# Mutating a minibinder against a YdhG-like domain-containing protein

The target is a bacterial YdhG-like domain-containing protein.

Target sequence: MVVINTFSDFLAKIDNVNHRERTEAILDWILKTFPNLKPEIKWNQPMFTDHGTYIIGFSTAKKHLAVAPEEVTIAKFSDQIKNSGYSHTKGLFRIGWEQEVDYKLLEEIIKFNIEDKLDTTTFWR

Starting binder sequence: MNFTFEEFLKMMKEIGYEIKNLEAAEEIFEAVMKERREESYNGEVQPIAAYAVAKEYVEEREQ

Modelled complex:
């Protein structure tokens, strides 16, 4: 039922309580907001897929949560990512543990990926 | 369990990118993996970020 069961081992490895609670809140929010996405662990990382294709995944680091929605989506949302205060590479953006989570941005990104990848048959785009 | 160069190659092939110099790409991949270990909570590399960075560097090297 709750996303915790799927991701519990990953979350348990996050030593800082605030980082762990932040990460759990984001993963749980995604599952509740997009209930058709499949929560998965691959390569010891949490991610969400739809019909076998990658939608979005997360990595933790000492100073930030890295969010990886694929390069197409970073490019499309690059201005909005910057406006939220987040740095990014071509393939990921970083939510510093001290920064506010922009859930509106996350919602738009995930919604775009679901729609843009409706006909995608490979895991990566 | 570990994110390997073979898995990286598979991911690059899935997006339609043909790596021109495998030896150079492997050197880039291993350097990225080392860097990501040093940034990690406990030395465990999380492959989604490693893939994103390694892909960017390989693509830029081969431009």
């Amino acid at each position: 039922m709750v996303v915790i069961n799927t991701f519990s081992d990953f979350l348990a490895k996050i030593d800082n309580v605030n980082h762990r609670e932040r990460t759990e809140a984001i993963l749980d929010w995604i599952l509740k907001t997009f209930p058709n996405l499949k929560p998965e662990i691959k390569w010891n990382q949490p991610m969400f897929t739809d019909h076998g294709t990658y939608i979005i995944g997360f990595s933790t680091a000492k100073k930030h949560l890295a969010v990886a929605p694929e390069e197409v989506t970073i490019a499309k949302f690059s201005d909005q990512i910057k406006n939220s205060g987040y740095s990014h590479t071509k393939g990921l953006f970083r939510i510093g543990w001290e920064q506010e989570v922009d859930y509106k941005l996350l919602e738009e990104i995930i919604k775009f990926n679901i729609e843009d990848k409706l006909d995608t048959t490979t895991f990566w785009r | 369990m570990n994110f390997t160069f073979e898995e990286f190659l598979k991911m690059m092939k899935e997006i339609g990118y043909e790596i021109k110099n495998l030896e150079a790409a492997e050197e880039i991949f291993e350097a990225v993996m080392k860097e990501r270990r040093e940034e990690s909570y406990n030395g465990e590399v999380q492959p989604i970020a490693a893939y994103a960075v390694a892909k960017e560097y390989v693509e830029e090297r081969e431009q």

Every structure and binding outcome here is computed, and none is measured.

## Trial 1: Tyr41 to Leu and Tyr51 to Met

Predicted affinity falls after mutating the binder's Tyr41 to Leu, in a loop, and Tyr51 to Met, in helix 3. Both mutations remove an aromatic ring, but neither design can be placed reliably on the target, so contacts cannot explain the loss. The starting sequence remains the working design, on which the next trial builds.

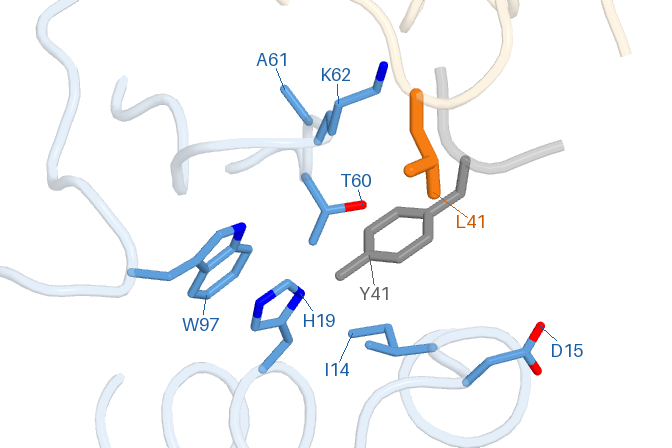
Tyr41 to Leu, with the old side chain in gray, the new one in orange and target residues, including His19, Thr60 and Lys62, in blue. Here and below, any dashes link polar atoms that lie close in one sampled model; the description keeps to bonds found in a majority of the models.

## Trial 2: Glu59 to Lys

Mutating Glu59 to Lys, in helix 3, is expected to make the binder superior to the working design. The model now settles on a binding position, with Lys59 forming a salt bridge to the target's Glu71. The gain may come from that attraction, or simply from removing a negative charge that Glu71 would repel. Lys59 is carried forward.

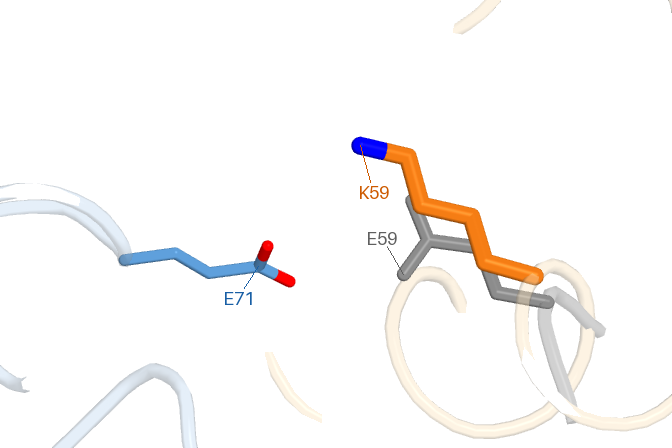
Glu59 to Lys, shown with the target's Glu71.

## Trial 3: Gln46 to Ala and Glu56 to Arg

Together, Gln46 to Ala and Glu56 to Arg have a strongly unfavorable effect on computed binding. In the binder's loop, Gln46 lies against the target's Gln45, Ser59 and Thr60, hydrogen bonding to both the side chain and backbone of Thr60. In helix 3, Glu56 rests on the target's Lys90 and hydrogen bonds to its backbone.

Alanine lacks glutamine's bonding groups, and arginine reverses glutamate's charge. The variant has no dependable placement, and either mutation could be responsible. Neither is kept.

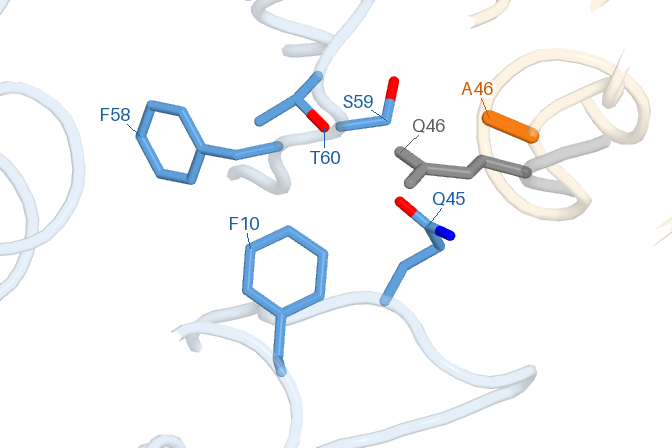
Gln46 to Ala, shown with the target's Gln45, Ser59 and Thr60.

## Trial 4: Ile15 to Met and Glu39 to Lys

Set against the working design, the variant with Ile15 to Met and Glu39 to Lys is far inferior in predicted binding. Ile15, in helix 1, sits against the target's Trp124 and Arg125, while Glu39, in helix 2, shares a backbone-to-backbone hydrogen bond with the target's Lys62.

The variant no longer docks convincingly. Flexible methionine may fit less well than branched isoleucine, or the new lysine may be repelled by the target's Lys62. Both are dropped.

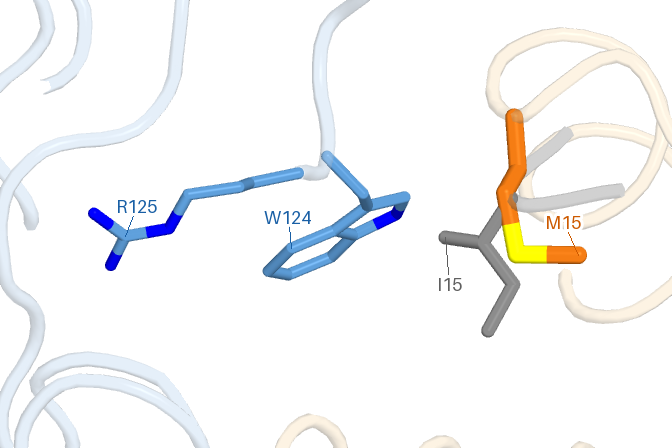
Ile15 to Met, shown with the target's Trp124 and Arg125.

## Trial 5: Ile15 to Lys

Modelled affinity drops sharply after mutating Ile15 to Lys. Isoleucine offers the target's Trp124 and Arg125 a compact, nonpolar surface, whereas with lysine the binder's position becomes uncertain. A long, positively charged side chain probably suits this spot beside a tryptophan and an arginine poorly. The working design stays as it is.

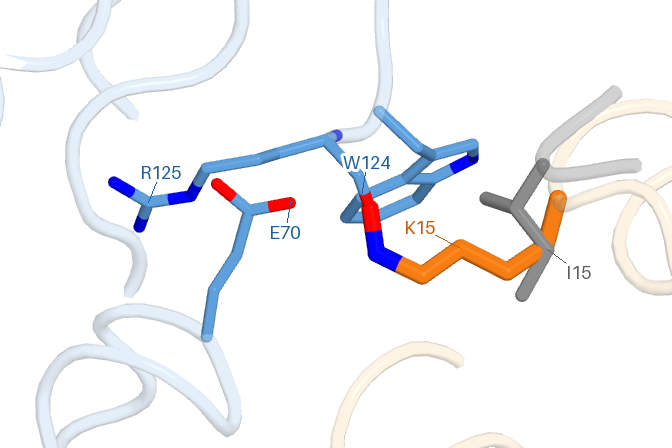
Ile15 to Lys, shown with the target's Glu70, Trp124 and Arg125.

## Trial 6: Glu56 to Arg

On its own, Glu56 to Arg is predicted to leave the binder far inferior to the working design. Glutamate's packing and hydrogen bond at the target's Lys90 give way to a poorly defined complex. Arginine cannot accept a hydrogen bond as glutamate does, and its charge plausibly repels that lysine.

The mutation is discarded. It could account for the loss in trial 3 by itself, which leaves the effect of Gln46 to Ala unknown.

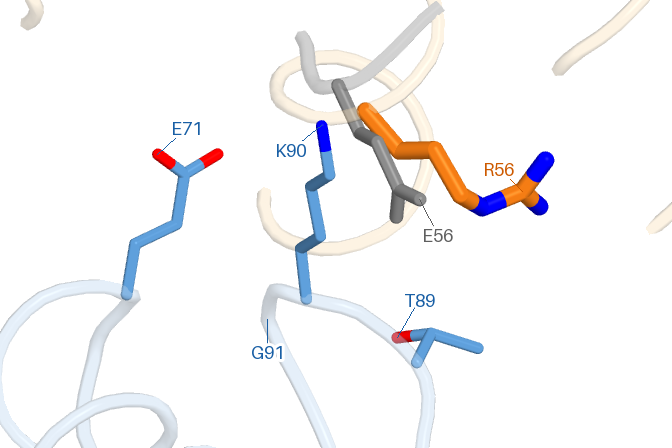
Glu56 to Arg, overlaid on the working design's pose, with the target's Thr89, Lys90 and Gly91.

## Trial 7: Glu14 to Gln and Glu60 to Lys

The computed effect of Glu14 to Gln with Glu60 to Lys on binding is strongly unfavorable. Glu14, in helix 1, leans on the target's Phe123 and hydrogen bonds to its backbone. Glu60, in helix 3, has no consistent partner.

The variant cannot be positioned with confidence. Both mutations remove negative charge, which may matter at a site bearing several basic residues, but their contributions cannot be separated. Neither is retained.

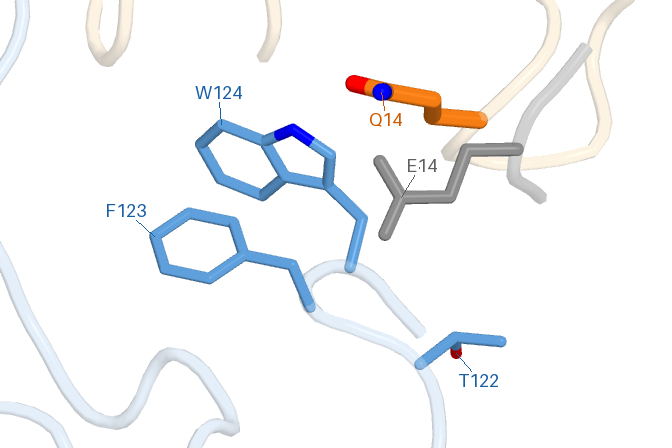
Glu14 to Gln, overlaid on the working design's pose, with the target's Thr122, Phe123 and Trp124.

## Trial 8: Glu56 to Lys

Compared with the working design, the Glu56 to Lys variant shows far weaker predicted binding. As with arginine, the contacts at the target's Lys90 are replaced by an uncertain docking. Two differently shaped positive side chains give the same result, which suggests that charge is the problem. Glu56 stays.

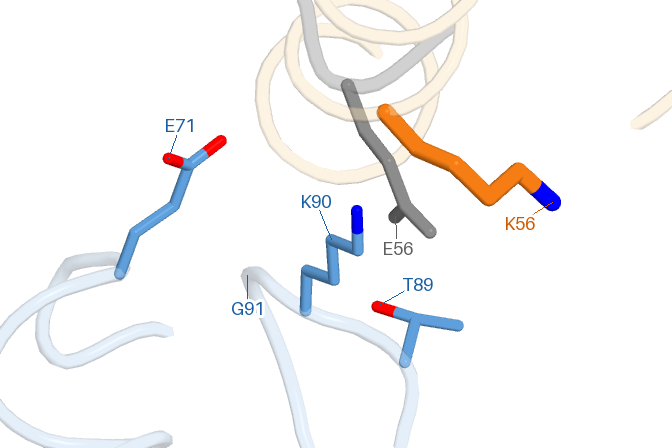
Glu56 to Lys, overlaid on the working design's pose, with the target's Glu71, Thr89 and Lys90.

## Trial 9: Val53 to Thr and Glu56 to Asn

Predicted affinity is reduced after mutating Val53 to Thr and Glu56 to Asn, both in helix 3. In the working design, Val53 just grazes the target's Leu92 and Glu56 engages the target's Lys90. The variant finds no clear binding position.

The loss is milder than with a positive residue at position 56, as might be expected from removing a charge instead of reversing it. However, threonine also brings a polar hydroxyl toward a leucine, so the cause is unresolved. Both mutations are set aside.

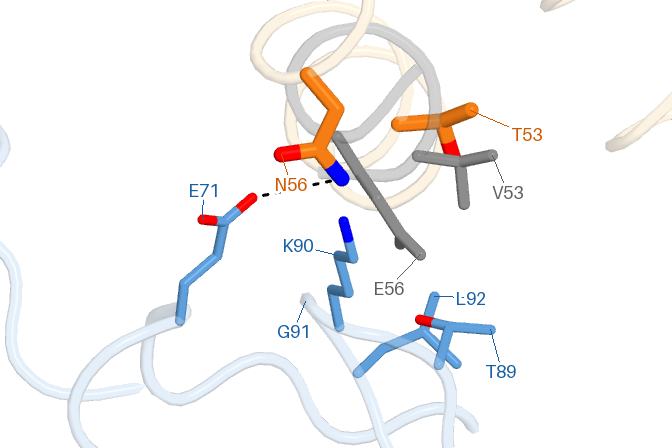
Val53 to Thr and Glu56 to Asn, shown with the target's Lys90, Gly91 and Leu92.

## Trial 10: Glu38 to Arg and Lys59 to Leu

In modelled binding, Glu38 to Arg with Lys59 to Leu leaves the binder about on par with the working design. Glu38, in helix 2, makes a backbone hydrogen bond to the target's Lys62, and Lys59 pairs with the target's Glu71. Neither replacement holds a lasting contact.

The binder also shifts. Its Phe3 now meets the target's Trp43 and Trp124, and its Glu7 hydrogen bonds to Trp43, while its Met1 leaves Trp43 and its Ile15 leaves Trp124 and Arg125. Gains and losses may cancel, and the salt bridge at position 59 appears dispensable. The working design is unchanged.

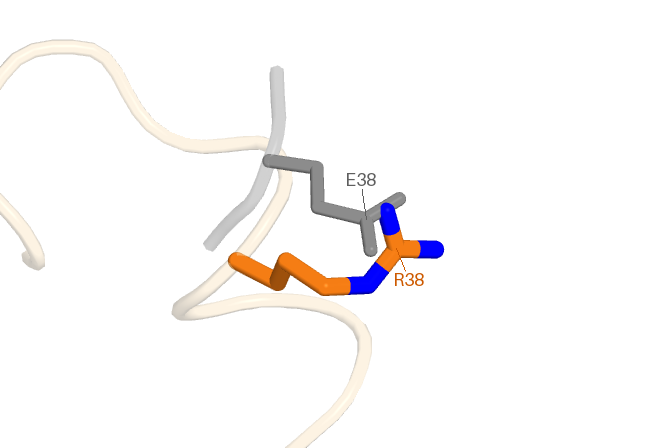
Glu38 to Arg, with no target residue near enough to be drawn.

## Trial 11: Ile15 to Thr and Glu60 to Asp

Ile15 to Thr and Glu60 to Asp together have a favorable effect on predicted binding. Thr15 keeps the contact with the target's Trp124 but gives up Arg125. Asp60 forms a salt bridge with the target's Lys90, where the longer glutamate has no regular contact. Elsewhere, the binder's Gln46 gains a hydrogen bond to the target's Gln45, while its Met1 loses the target's Trp43 and its Ile48 loses contacts with the target's Gln45 and Tyr54.

Threonine preserves isoleucine's branching near the backbone, and aspartate may place its charge better, though neither is tested alone. Both join the working design.

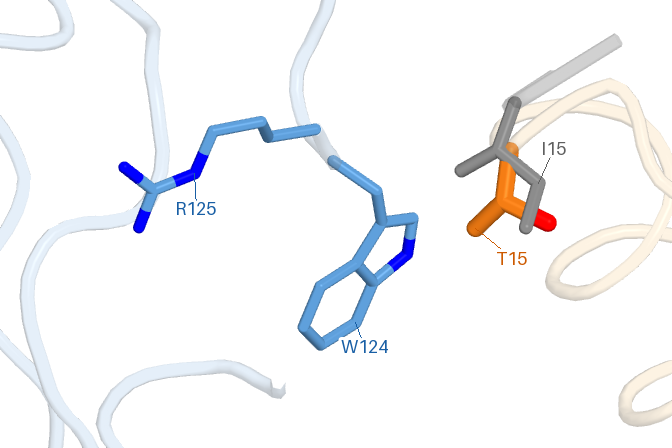
Ile15 to Thr, shown with the target's Trp124 and Arg125.

## Trial 12: Tyr51 to Phe

Set against the working design, the Tyr51 to Phe variant is far superior in computed binding. Either ring extends from helix 3 to lie against the target's Trp124. The binder's Met1 regains the target's Trp43, and its Lys59 loses the salt bridge to the target's Glu71.

These contacts do not explain so large a gain. Phenylalanine is tyrosine without the hydroxyl, so one possibility is that it keeps the aromatic packing while avoiding the cost of burying an unpaired polar group. Phe51 is carried forward.

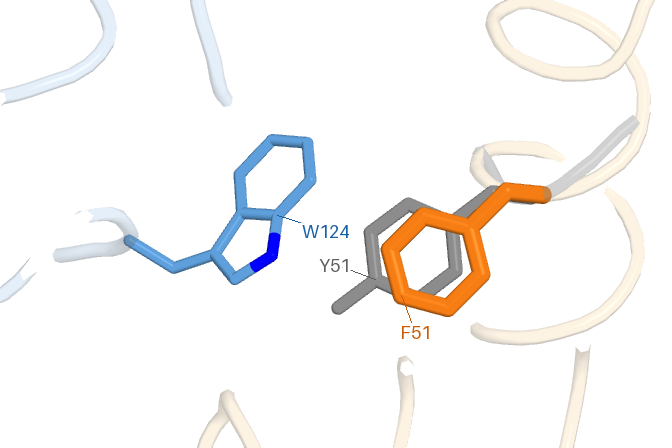
Tyr51 to Phe, shown with the target's Trp124.

## Trial 13: Ala24 to Arg and Val53 to Ile

Predicted affinity improves after mutating Ala24 to Arg and Val53 to Ile. Position 24, in helix 2, has no persistent target contact before or after. Val53 only brushes the target's Thr89 and Leu92, whereas isoleucine, one carbon larger, settles against Leu92. The binder's Ile48 also gains packing with the target's Gly57 and Phe58 and a backbone hydrogen bond to Ser59, while its Gln46 loses the target's Phe10.

Better nonpolar filling is a plausible reason, although an indirect contribution from Arg24 cannot be excluded. Both mutations are kept.

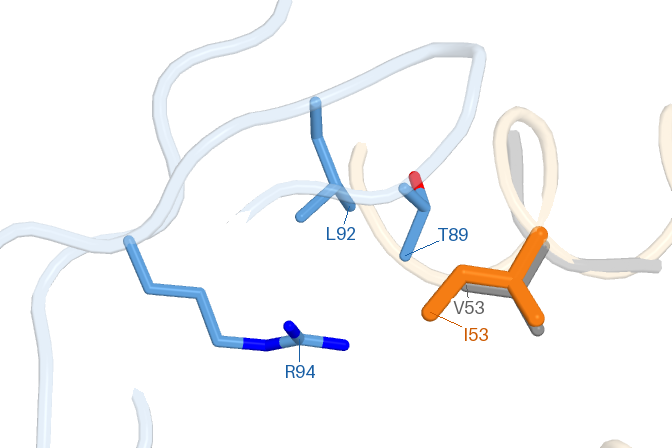
Val53 to Ile, shown with the target's Thr89, Leu92 and Arg94.

## Trial 14: Thr15 to Lys and Lys55 to Arg

Thr15 to Lys with Lys55 to Arg is expected to make binding much weaker than in the working design. Thr15 rests against the target's Trp124, and Lys55, in helix 3, makes only glancing contact with the target's Glu71. The variant has no trustworthy placement. Trial 5 makes Lys15 the likelier cause, but Arg55 is not isolated. Neither is adopted.

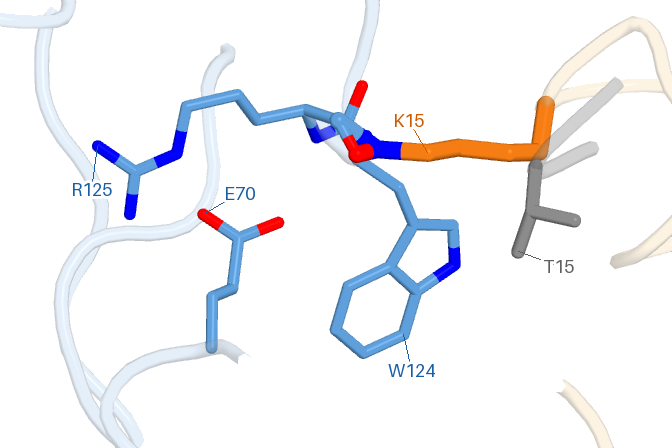
Thr15 to Lys, shown with the target's Glu70, Trp124 and Arg125.

## Trial 15: Ile48 to Ser

The effect of Ile48 to Ser on modelled binding is strongly unfavorable. Ile48, near the start of helix 3, nestles among the target's Trp43, Gln45, Gly57 and Phe58, and its backbone hydrogen bonds to Ser59. With serine, no well-defined complex emerges. A small polar side chain probably leaves this space unfilled and forfeits the burial of nonpolar surface. Ile48 stays.

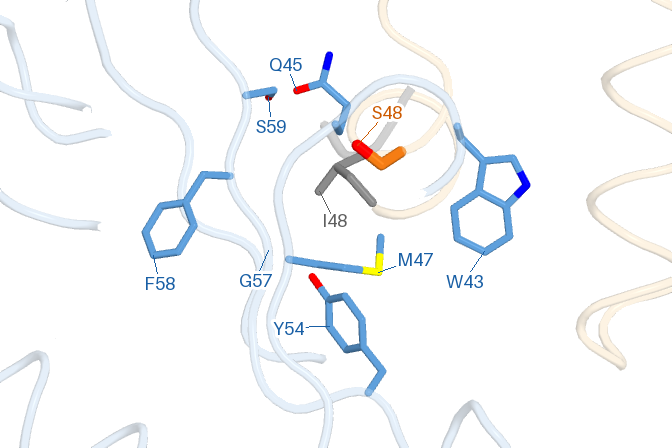
Ile48 to Ser, shown with the target's Trp43, Gln45, Gly57, Phe58 and Ser59.

## Trial 16: Thr15 to Lys and Tyr41 to Ile

Beside the working design, the variant with Thr15 to Lys and Tyr41 to Ile is far inferior in predicted binding. Thr15 touches the target's Trp124. Tyr41 spreads across the target's His19, Thr60, Ala61 and Lys62, with hydrogen bonds to His19 and the backbone of Ala61.

The variant's docking is uncertain. Isoleucine has neither tyrosine's flat ring nor its hydroxyl, but Lys15 could explain the loss by itself. Both mutations are rejected.

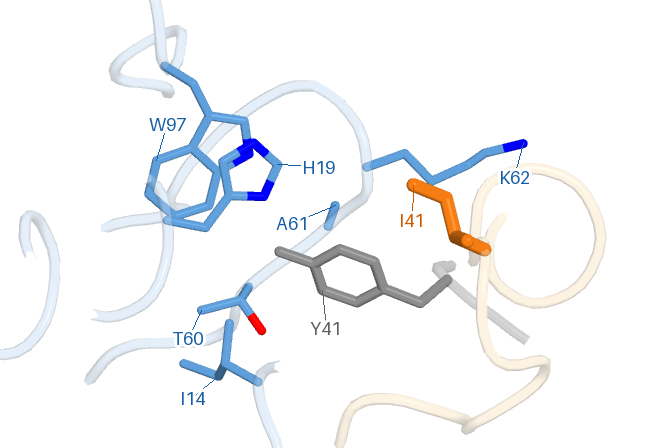
Tyr41 to Ile, overlaid on the working design's pose, with the target's His19, Thr60, Ala61 and Lys62.

## Trial 17: Thr15 to Lys

Computed affinity is greatly reduced after Thr15 to Lys alone. Lysine keeps threonine's contact with the target's Trp124 and even adds a salt bridge to Glu70. However, the binder's Glu14 loses its hydrogen bond to Trp124, and its Tyr41 loses both a hydrogen bond to the target's Ala61 backbone and contact with Lys62.

Accommodating the longer side chain seems to disturb other parts of the interface, costing more than the salt bridge returns. Thr15 is retained.

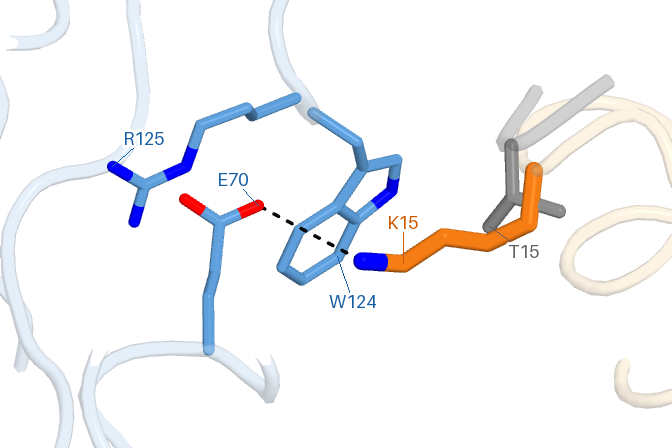
Thr15 to Lys, shown beside the target's Glu70, Trp124 and Arg125.

## Trial 18: Pro47 to Ala and Ala49 to Gly

Pro47 to Ala with Ala49 to Gly, at the start of helix 3, is predicted to make the binder far inferior to the working design. Pro47 lies against the target's Trp43 and Gln45, while Ala47 packs only against Trp43 but makes backbone hydrogen bonds to both. Ala49's backbone hydrogen bond to the target's Ser59 gives way to faint contacts from glycine.

The binder's Met11, Tyr41 and Gln46 gain some packing, but Tyr41 loses its bond to the target's Ala61, and Gln46 loses its bond to the target's Gln45 and its packing against Thr60. Both mutations make the backbone more flexible, which may loosen the helix and the preceding loop. Neither is kept.

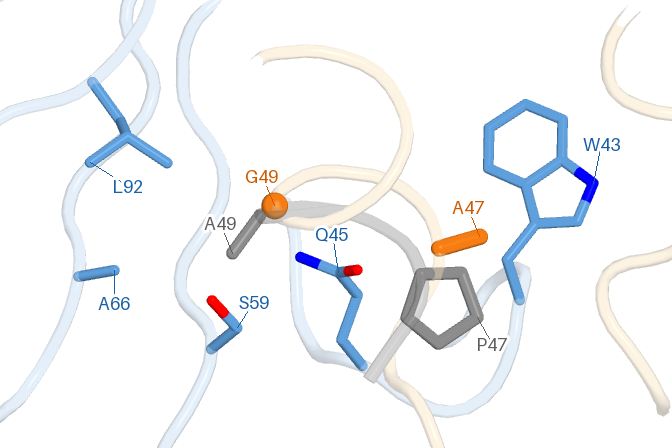
Pro47 to Ala and Ala49 to Gly, shown with the target's Trp43, Gln45, Ser59 and Leu92.

## The final design and what the predictions favor

The best design comes from trial 13 and is predicted to bind far better than the start. It carries Ile15 to Thr, Ala24 to Arg, Tyr51 to Phe, Val53 to Ile, Glu59 to Lys and Glu60 to Asp.

Final binder sequence: MNFTFEEFLKMMKETGYEIKNLERAEEIFEAVMKERREESYNGEVQPIAAFAIAKEYVKDREQ

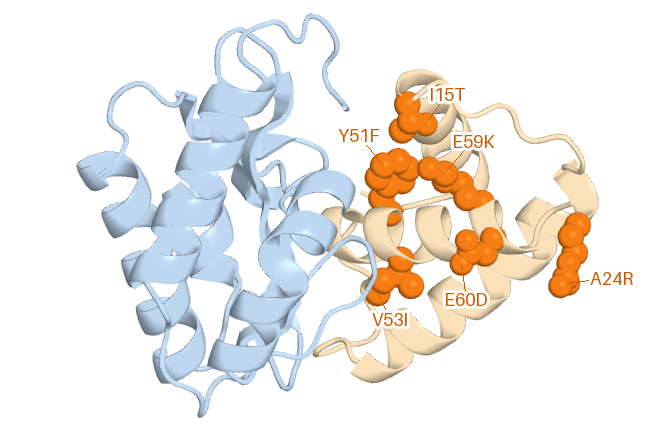
The whole final complex, with the target in pale blue, the binder in pale orange and side chains that differ from the start as orange spheres.

The predictions favor a nonpolar face on the binder's helix 3: Ile48 against the target's Trp43 and neighboring strands, Phe51 against Trp124, and Ile53 against Leu92. Single mutations support isoleucine over serine at 48 and phenylalanine over tyrosine at 51, while the evidence at 53 comes only from pairs. Farther along the helix, they favor acidic residues facing the target's Lys90, most clearly Glu56 and probably Asp60. Lysine is preferred to glutamate at 59, although its salt bridge does not persist.

In the binder's helix 1, a compact, branched residue at 15 suits the target's Trp124, with Glu14 hydrogen bonding alongside, while Glu7 and Met11 meet the target's Trp43. In the binder's loop, Tyr41 and Gln46 combine packing and hydrogen bonds around the target's Thr60, and in helix 2 the backbones of Glu38 and Glu39 hold the target's Lys62. Of these positions, only 15 is tested alone.

The predictions argue against positive charge at binder position 56, lysine at 15, a small polar residue at 48 and replacing Pro47 and Ala49 together with more flexible residues. They favor preserving the fit across the whole interface over adding one salt bridge or hydrogen bond at its expense.